# Substitutions in a Nanobody Against a DUF3024 Domain-Containing Protein

Target, the DUF3024 domain-containing protein from Aliivibrio (possibly one domain of it): MAFSEFELKRYGKVIEDFLVVHRPPIELRVQVDISYRIDGQSIEIFELRPVWNDPTKITECSIAKATYVKSKNEWKIYWMKSDFKWHSYEPVQSVKELSSFTETVAADEYSCFWG

Starting binder, a nanobody of 118 residues: EVQLVESGGGLVQAGGSLRLSCAASGSIGFIWLSRWYRQAPGKQRELVASIIWSGYTNYVDSVKGRFTISRDNAENTLYLQMNSLKPEDTAVYYCWDRILREGFNDYWGQGTQVTVSS

In silico complex, binder last:
Amino acid sequence: MAFSEFELKRYGKVIEDFLVVHRPPIELRVQVDISYRIDGQSIEIFELRPVWNDPTKITECSIAKATYVKSKNEWKIYWMKSDFKWHSYEPVQSVKELSSFTETVAADEYSCFWG
Amino acid sequence: EVQLVESGGGLVQAGGSLRLSCAASGSIGFIWLSRWYRQAPGKQRELVASIIWSGYTNYVDSVKGRFTISRDNAENTLYLQMNSLKPEDTAVYYCWDRILREGFNDYWGQGTQVTVSS
Repeated sequence: MAFSEFELKRYGKVIEDFLVVHRPPIELRVQVDISYRIDGQSIEIFELRPVWNDPTKITECSIAKATYVKSKNEWKIYWMKSDFKWHSYEPVQSVKELSSFTETVAADEYSCFWG
Repeated sequence: EVQLVESGGGLVQAGGSLRLSCAASGSIGFIWLSRWYRQAPGKQRELVASIIWSGYTNYVDSVKGRFTISRDNAENTLYLQMNSLKPEDTAVYYCWDRILREGFNDYWGQGTQVTVSS
């Protein structure tokens, strides 16, 4: 089931607030930037990097994902491991609020998301 | 290349305070993420505190309320203010920076000894 228009606006605001604080300075964004996408009931945060030999092409490097589980009214948290697959984020497997997801990614207590 | 040098360690009585510094030198790009780790004898290195580019901080539970991580971006210096020190805080403390400079690169300092006597 996809999010409603109101849900998209609400959740987008949460992620945009995170991005206002966490995007690199504008002059560095040609080397690395941070963005998000909403896909079904999942919200993914990723880095944008130019392709080495063609700066007109952009590569997405997946960082974190939150998937809304309507039956439990919660968000499951995933991270991208070196096998290029989504794995449950074991230290904090789920949160009640999307803003708790963005706080978890920002804190990165176990060096999973940023490094 | 970038070099990280810790300073400020030493011997201190329980209940006392120390301020660790980690000066970054060389061709410094943009510091994305900074951390303090510590390693007590016979134990694994553990994360103590972190600060990201945007100013968000985090701490291991055992130091919350006692330790403060901060960074002076103008001087490229990372700090760890350690208050209410306990013998359990005795360890070699290491700074670590992730720096954006033609991609992300990680740098470690060589460590500074903190010894807390009872």

Both chains are numbered sequentially, so the nanobody numbers follow no antibody scheme. The structures and outcomes here are all computed; no experiment has tested any of them.

The target site combines helix residues (Val21, His22, Leu28, Ala106, Ala107), the strand residue Ile34, and loop residues (Arg23, Pro24, Pro25, Val32, Asp108, Glu109, Ser111, Trp114, Gly115). It is largely nonpolar, with an acidic patch at Asp108 and Glu109. The nanobody meets it with all three CDRs. Each step below alters the template, the best design so far, and a variant replaces the template only if it is predicted to bind better.

## Step 1: Y56R

The substitution is Y56R in CDR2. The binder's Tyr56 lies against the target's His22 and Ala106.

The Y56R variant is predicted to have lower affinity than the template, which stays as it was. The model finds no reliable placement for the variant, so its new contacts cannot be read. Probably a charged, flexible arginine is a poorer partner for Ala106 than an aromatic ring.

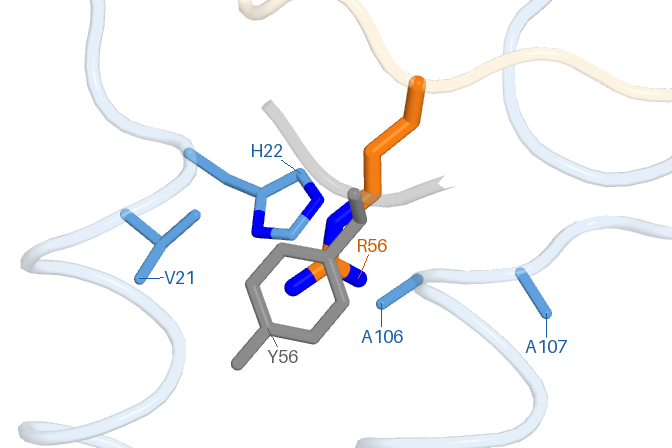
Close-up of Y56R, with the old side chain in gray, the new one in orange and target residues Val21, His22, Ala106 and Ala107 in blue. These views use one predicted model apiece and draw its polar contacts as dashes; a bond that most other predictions lack is treated as absent in the text.

## Step 2: F30V

The substitution is F30V in CDR1. The binder's Phe30 covers the target's Pro25 and Leu28.

Per the model, F30V probably impairs recognition of the target, and the template is kept. Its pose is uncertain too. Valine is still nonpolar but smaller, so on this template it may cover less of the Pro25 and Leu28 surface.

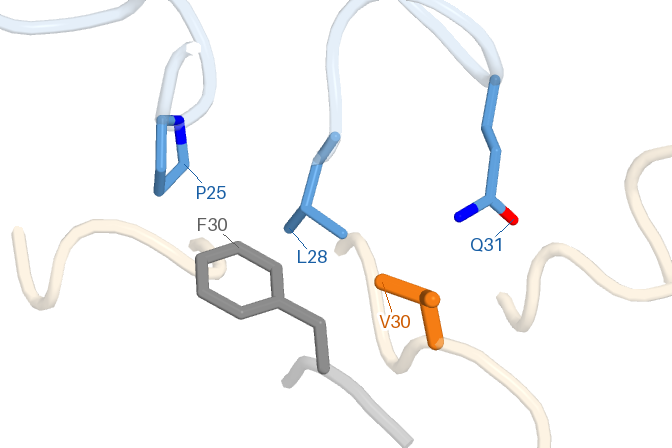
Close-up of F30V near target residues Pro25, Leu28 and Gln31.

## Step 3: W32L, R35N, F104W

Three substitutions arrive together: W32L and R35N in CDR1, and F104W in CDR3. Trp32 sits on the target's Pro24 and Ile34. Arg35 forms a salt bridge with Asp108 and a hydrogen bond to Ser111. Phe104 rests on Val32 and Arg49.

With these three in the sequence, affinity is expected to be lower, so none is carried forward. No dependable pose shows what replaces the old contacts. One plausible cost is the salt bridge, since asparagine has no charge to offer Asp108, but the trio cannot be separated.

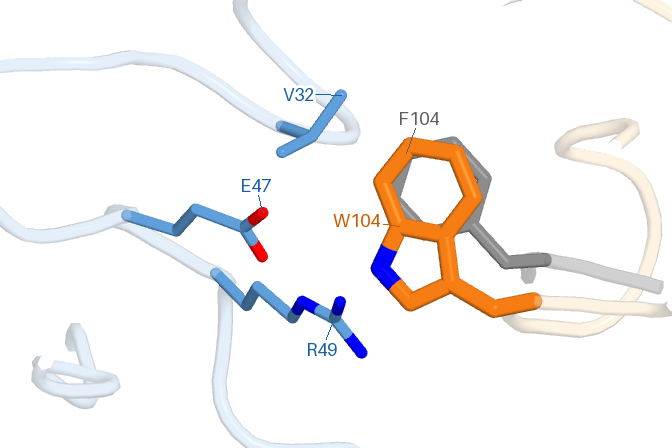
Close-up of F104W laid onto the earlier design's pose, with target residues Val32, Glu47 and Arg49.

## Step 4: R35L

Here R35L stands alone. The template's Arg35 still pairs with the target's Asp108 and hydrogen-bonds to Ser111.

The binder carrying R35L is predicted to underperform the template, which is retained. The variant's own contacts remain unresolved. Leucine can form neither a salt bridge nor a side-chain hydrogen bond, which likely leaves Asp108 without its partner.

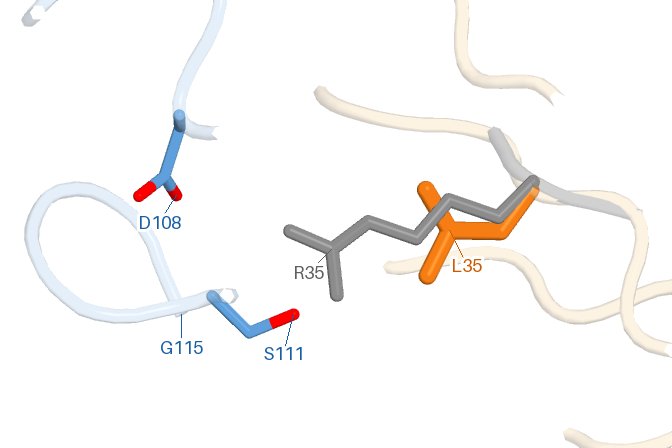
Close-up of R35L laid onto the earlier design's pose, with target residues Asp108, Ser111 and Gly115.

## Step 5: Y56G, N58F, R98H

This step combines Y56G and N58F in CDR2 with R98H in CDR3. Tyr56 touches the target's His22 and Ala106, and Asn58 touches Ala107 and Glu109. The side chain of Arg98 hydrogen-bonds to the backbone of Trp114 and also contacts Gly115.

The triple variant is predicted to bind with decreased affinity, and the template does not change. The model is unsure how it docks. Glycine has no side chain with which to replace tyrosine's contacts, a likely loss, though the other two substitutions may matter as much.

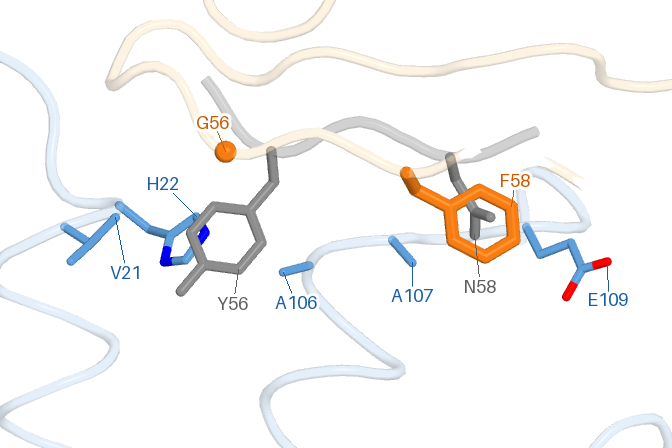
Close-up of N58F and Y56G with target residues Val21, His22, Ala106, Ala107 and Glu109.

## Step 6: W32Y, W53V

The pair is W32Y in CDR1 and W53V in CDR2. Trp32 contacts the target's Pro24 and Ile34, while Trp53 spans His22, Arg23, Pro24 and Pro25.

Per the model, W32Y with W53V probably impairs recognition of the target, and neither is kept. No trustworthy pose emerges. Both replacements are smaller than tryptophan, so reduced coverage of the proline-rich loop is a reasonable guess. Which one costs more is unknown.

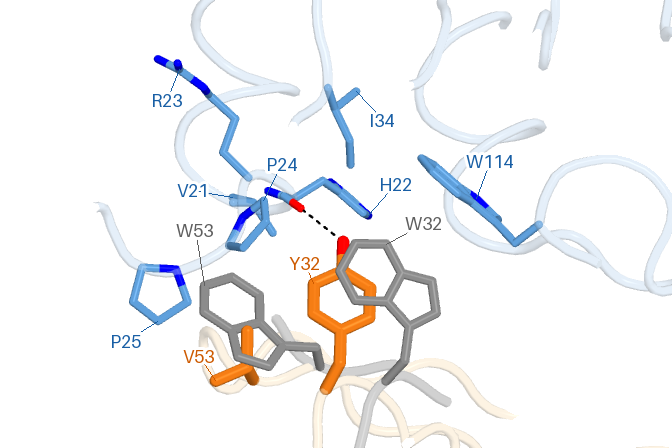
Close-up of W32Y and W53V with target residues Val21, His22, Arg23, Pro24, Pro25, Ile34 and Trp114.

## Step 7: W53V, N58H, R98N

W53V returns, now with N58H in CDR2 and R98N in CDR3. Trp53 covers the target's His22 to Pro25 stretch, Asn58 meets Ala107 and Glu109, and Arg98 reaches the Trp114 backbone and Gly115.

Once all three are present, affinity is predicted to be lower, so the template stands. The new arrangement cannot be read with confidence. The loss of tryptophan's broad surface may contribute, but nothing here isolates it.

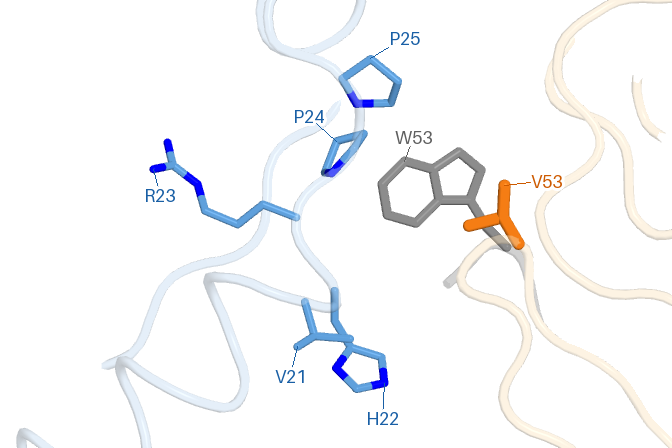
Close-up of W53V laid onto the earlier design's pose, with target residues Val21, His22, Arg23, Pro24 and Pro25.

## Step 8: F104N

The single substitution is F104N in CDR3. Phe104 lies on the target's Val32 and Arg49.

The F104N binder is predicted to do worse than the template against this target, and it is set aside. Its pose is poorly defined. Asparagine is polar and smaller, probably a weak match for the nonpolar side chain of Val32.

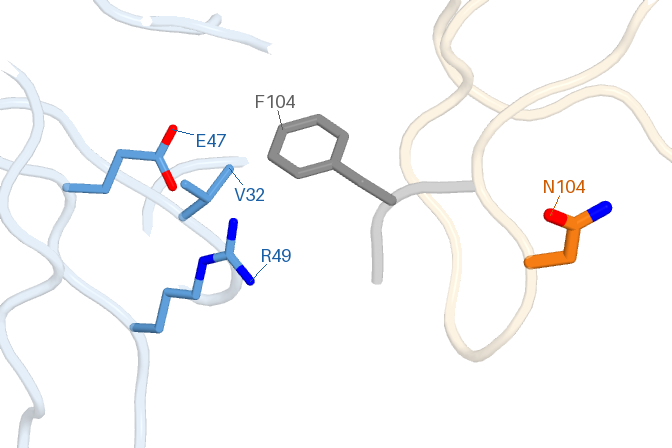
Close-up of F104N laid onto the earlier design's pose, with target residues Val32, Glu47 and Arg49.

## Step 9: L100I

The substitution is L100I in CDR3. Leu100 contacts the target's Val32.

The L100I variant is predicted to have higher affinity than the template, and it becomes the new template. Ile100 now touches Gln31 as well as Val32, and Arg98 gains a side-chain hydrogen bond to the backbone of Gly115. Isoleucine has the same size and greasiness as leucine but a different branching, which may suit this surface better.

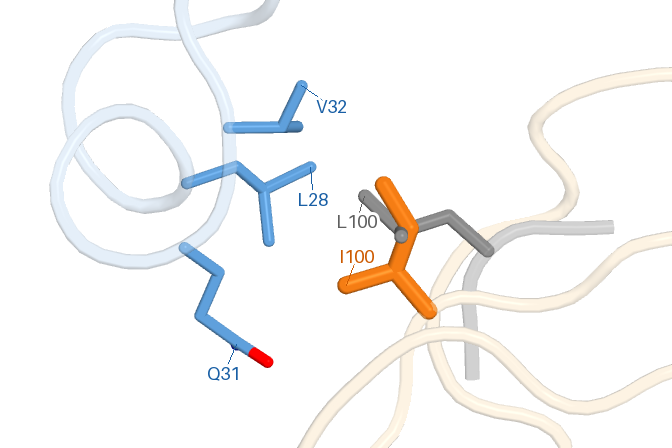
Close-up of L100I with target residues Leu28, Gln31 and Val32.

## Step 10: F104W, N105S

On the template with Ile100, F104W is paired with N105S, both in CDR3. Phe104 contacts the target's Val32 and Arg49; Asn105 has no steady contact with the target.

Per the model, this pair probably impairs recognition severely, and the template is unchanged. The docked arrangement is not resolved. Tryptophan stays aromatic, so its extra bulk may be the difficulty, although N105S is not ruled out.

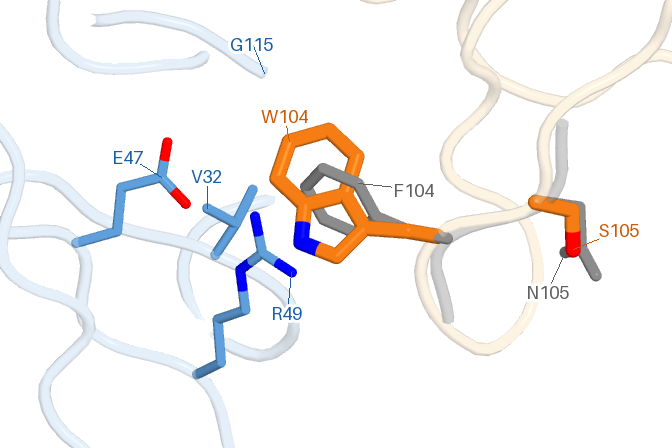
Close-up of F104W and N105S laid onto the earlier design's pose, with target residues Val32, Glu47, Arg49 and Gly115.

## Step 11: F30V, R35Y, R98K

The trio is F30V and R35Y in CDR1 with R98K in CDR3. Phe30 touches the target's Pro25 and Leu28. In the current pose, the side chain of Arg35 hydrogen-bonds to the Trp114 backbone. Arg98 contacts Gly115 and hydrogen-bonds to its backbone, but lies close to the like-charged Arg49.

With this trio in the sequence, affinity is predicted to be much higher, and all three are carried forward. The whole pose shifts. Val30 keeps Leu28, Tyr35 contacts and hydrogen-bonds to Asp108, and Lys98 hydrogen-bonds to the Trp114 backbone. Trp32 gains His22, including a hydrogen bond to its backbone, and Leu33 gains Trp114. In exchange, Trp32 loses Val32, Ser50 loses its hydrogen bond to Ser111, and Ile52 loses Trp114. The gain probably belongs to the new pose as a whole, as no single substitution is isolated.

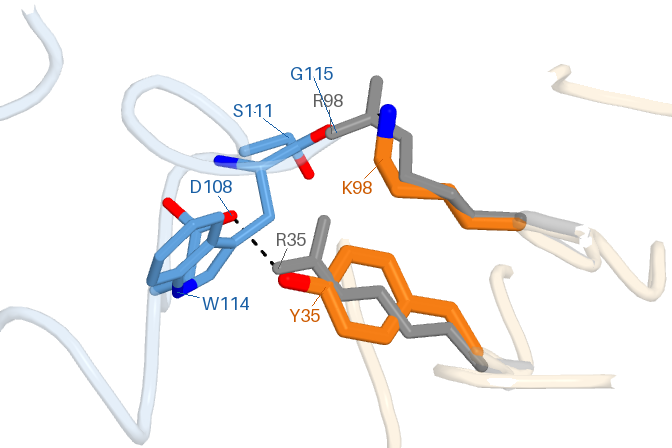
Close-up of R35Y and R98K, with the old binder laid onto the new pose and target residues Asp108, Ser111, Trp114 and Gly115.

## Step 12: I100A

The substitution is I100A in CDR3. In the shifted pose, Ile100 reaches the target's Pro24, Leu28, Gln31 and Val32.

The binder carrying I100A is predicted to fall far short of the template, so Ile100 stays. No firm pose is available for the variant. Alanine is much smaller and likely leaves much of this nonpolar contact unfilled.

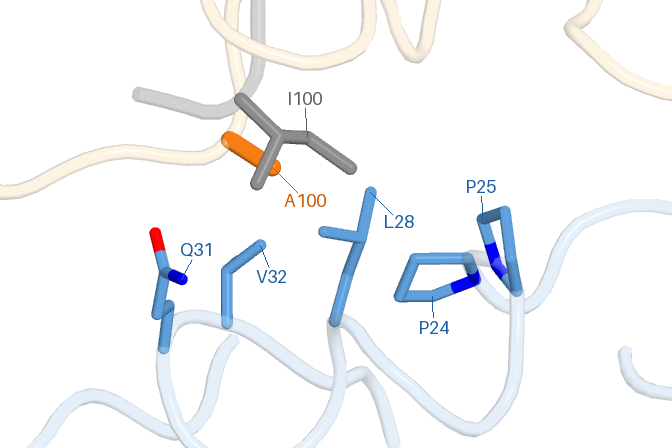
Close-up of I100A with target residues Pro24, Pro25, Leu28, Gln31 and Val32.

## Step 13: N58M, E102Q, F104K

N58M in CDR2 joins E102Q and F104K in CDR3. Asn58 contacts the target's Ala107, Glu102 hydrogen-bonds to Gln31 through its own backbone, and Phe104 now touches Val32, Ile34 and Glu47.

The triple variant is predicted to have greatly decreased affinity, and the template holds. How it would sit is unclear. A charged lysine is probably ill suited to Val32 and Ile34, yet the three effects remain entangled.

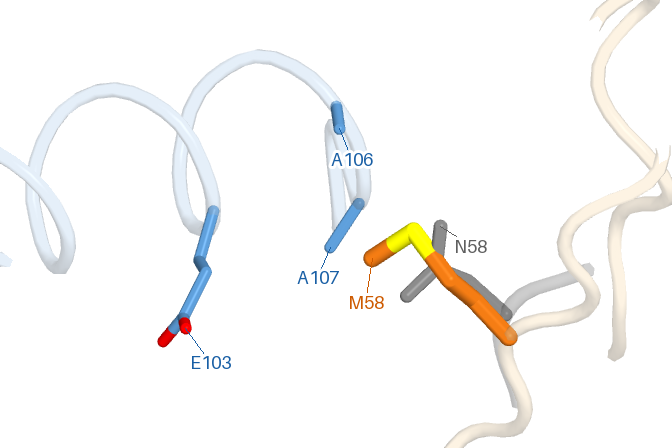
Close-up of N58M laid onto the earlier design's pose, with target residues Glu103, Ala106 and Ala107.

## Step 14: W32F, I52Q

The pair is W32F in CDR1 and I52Q in CDR2. Trp32 contacts the target's His22 and Trp114 and hydrogen-bonds to the His22 backbone. Ile52 lies on Val21 and His22.

Per the model, the two together probably impair recognition badly, and neither is adopted. The variant's contacts are indeterminate. Phenylalanine has no side-chain hydrogen-bonding group, so the link to His22 is likely lost; I52Q may add its own cost.

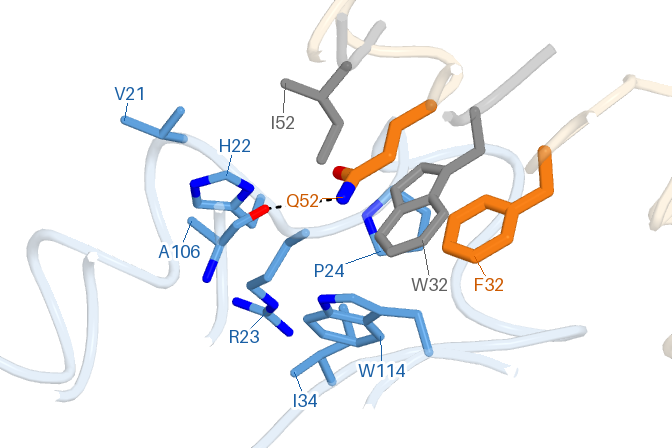
Close-up of W32F and I52Q with target residues Val21, His22, Arg23, Pro24, Ile34, Ala106 and Trp114.

## Step 15: F104E

F104E is tested alone in CDR3, where Phe104 meets the target's Val32, Ile34 and Glu47.

Once F104E is in the sequence, affinity is predicted to be far lower, and the template remains. The model does not settle on a pose. A negatively charged side chain is probably unwelcome beside two nonpolar residues and a glutamate.

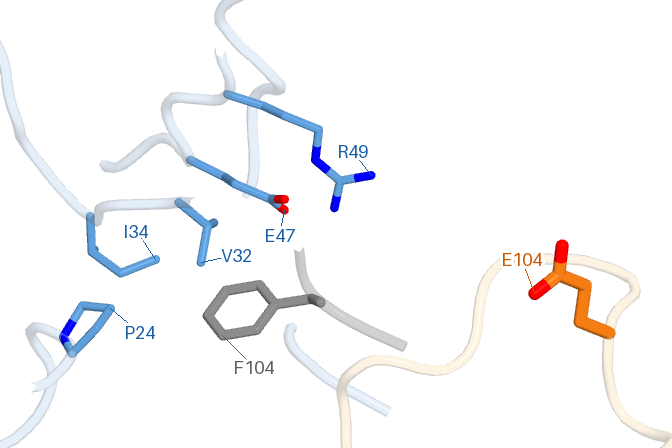
Close-up of F104E laid onto the earlier design's pose, with target residues Pro24, Val32, Ile34, Glu47 and Arg49.

## Step 16: W32N, W96Q

Two tryptophans change: W32N in CDR1 and W96Q in CDR3. Trp32 contacts the target's His22 and Trp114 and hydrogen-bonds to the His22 backbone, while Trp96 touches Trp114 and Gly115.

The double variant is predicted to perform far worse than the template, which is kept. Its placement is uncertain. Two large aromatic surfaces give way to small polar ones, a likely loss around Trp114, but the two shares cannot be told apart.

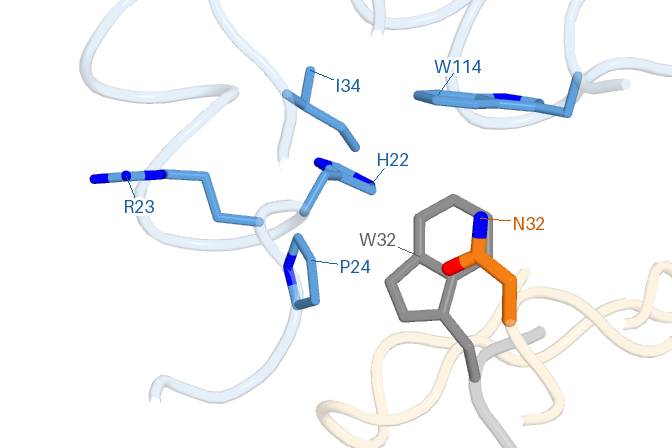
Close-up of W32N with target residues His22, Arg23, Pro24, Ile34 and Trp114.

## Step 17: Y35F, I52N, I100K

Y35F in CDR1, I52N in CDR2 and I100K in CDR3 come together. Tyr35 contacts and hydrogen-bonds to the target's Asp108, Ile52 touches Val21 and His22, and Ile100 fills the area around Pro24, Leu28, Gln31 and Val32.

This variant is predicted to have much lower affinity than the template, and nothing is carried over. Its contacts cannot be assigned. A charged lysine in nonpolar surroundings is one likely problem among three possible ones.

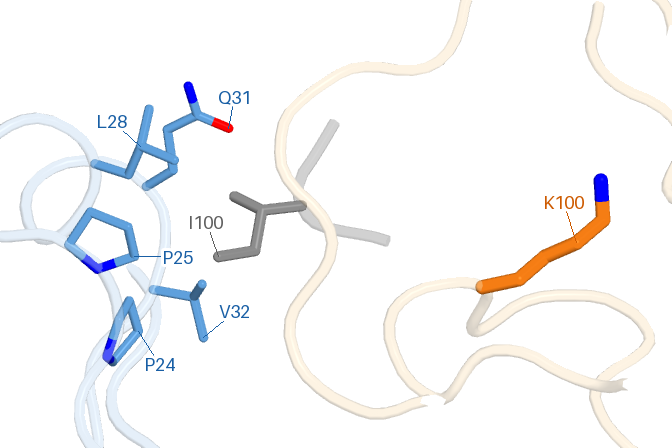
Close-up of I100K laid onto the earlier design's pose, with target residues Pro24, Pro25, Leu28, Gln31 and Val32.

## Step 18: N58Y, G103A, F104V

N58Y in CDR2 is combined with G103A and F104V in CDR3. Asn58 touches the target's Ala107, the backbone of Gly103 hydrogen-bonds to Gln31, and Phe104 contacts Val32, Ile34 and Glu47.

Per the model, the trio probably impairs recognition strongly, so the template is retained. No clear pose explains how. Valine is nonpolar but much smaller than phenylalanine, so lost coverage may contribute, with the other two also possible causes.

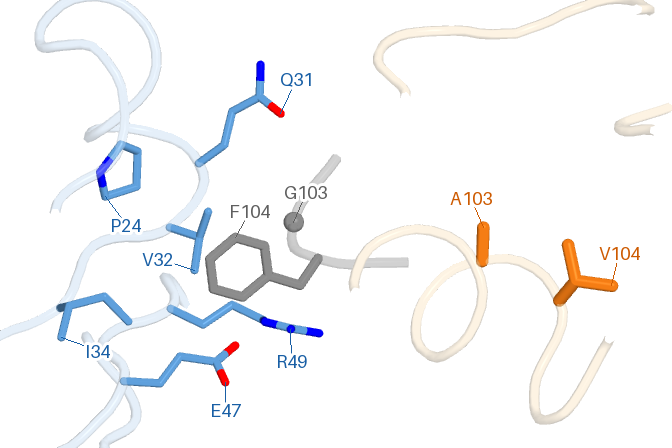
Close-up of F104V and G103A laid onto the earlier design's pose, with target residues Pro24, Gln31, Val32, Ile34, Glu47 and Arg49.

## Step 19: Y35R, I52V

Y35R in CDR1 restores the starting residue, and I52V in CDR2 accompanies it. Tyr35 contacts and hydrogen-bonds to the target's Asp108; Ile52 touches Val21 and His22.

With both in place, affinity is predicted to be higher, and the pair enters the template. Arg35 forms a salt bridge with Asp108 and hydrogen bonds to Ser111 and the Gly115 backbone. Val52 keeps His22 only, and Trp32 gains Ile34. Tyr37 no longer packs against Ser111, and Trp96 loses Trp114 and Gly115. The regained charge pairing with Asp108 is a plausible reason, though I52V is not tested separately.

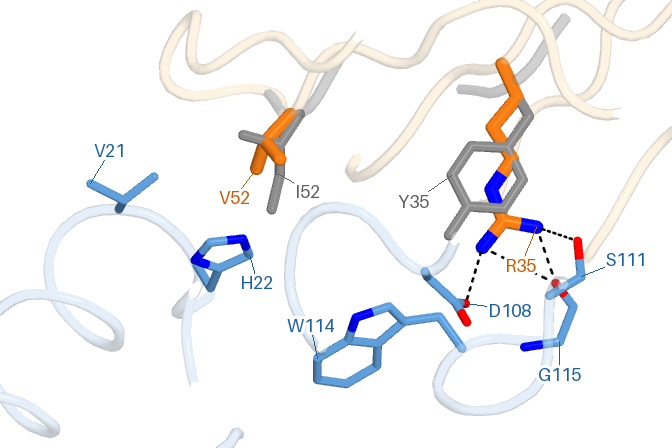
Close-up of Y35R and I52V with target residues Val21, His22, Asp108, Ser111, Trp114 and Gly115.

## The final design

The template after step 19 is the best design overall, predicted to bind far better than the start. It differs from the start by F30V, I52V, R98K and L100I, with Arg35 back in place.

Final binder: EVQLVESGGGLVQAGGSLRLSCAASGSIGVIWLSRWYRQAPGKQRELVASIVWSGYTNYVDSVKGRFTISRDNAENTLYLQMNSLKPEDTAVYYCWDKIIREGFNDYWGQGTQVTVSS

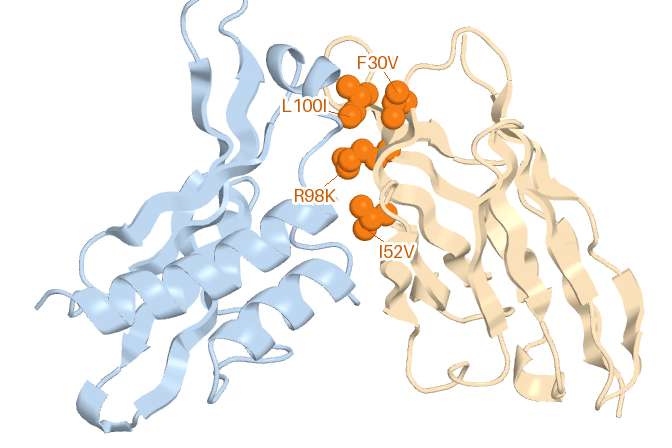
The whole final complex, with the target in pale blue, the binder in pale orange and the side chains that differ from the start as orange spheres.

## What this target wants from a binder

The predictions favor a nonpolar CDR3 tip against the target's Pro24, Leu28, Gln31 and Val32. Position 100 is the clearest case: isoleucine beats leucine, and alanine alone is far worse. Position 104 favors phenylalanine. Asparagine and glutamate each fail there alone, and tryptophan, lysine and valine fail in company.

At Asp108, the predictions favor a positive charge. Arg35 pairs with it, and leucine alone is worse. Tyrosine is tolerated within a successful trio, but the later return to arginine, alongside I52V, is better still. Position 98 seems to want a basic side chain that reaches the Trp114 backbone; histidine and asparagine appear only in losing groups.

Around His22 and Ala106, aromatic side chains look valuable. Tyr56 does not tolerate arginine alone, and Trp32 and Trp53 lose in every combination that alters them, though never in isolation. Position 52 appears to prefer a small nonpolar residue such as valine over polar ones, and Asn58 is best left alone, both with the same reservation.

Position 30 depends on context: valine is worse on the starting template but part of the much better trio. A substitution that fails once may therefore deserve another look after the pose changes. Above all, the predictions advise against placing charged or polar side chains on the nonpolar surface around Val32, and against leaving Asp108 without a partner.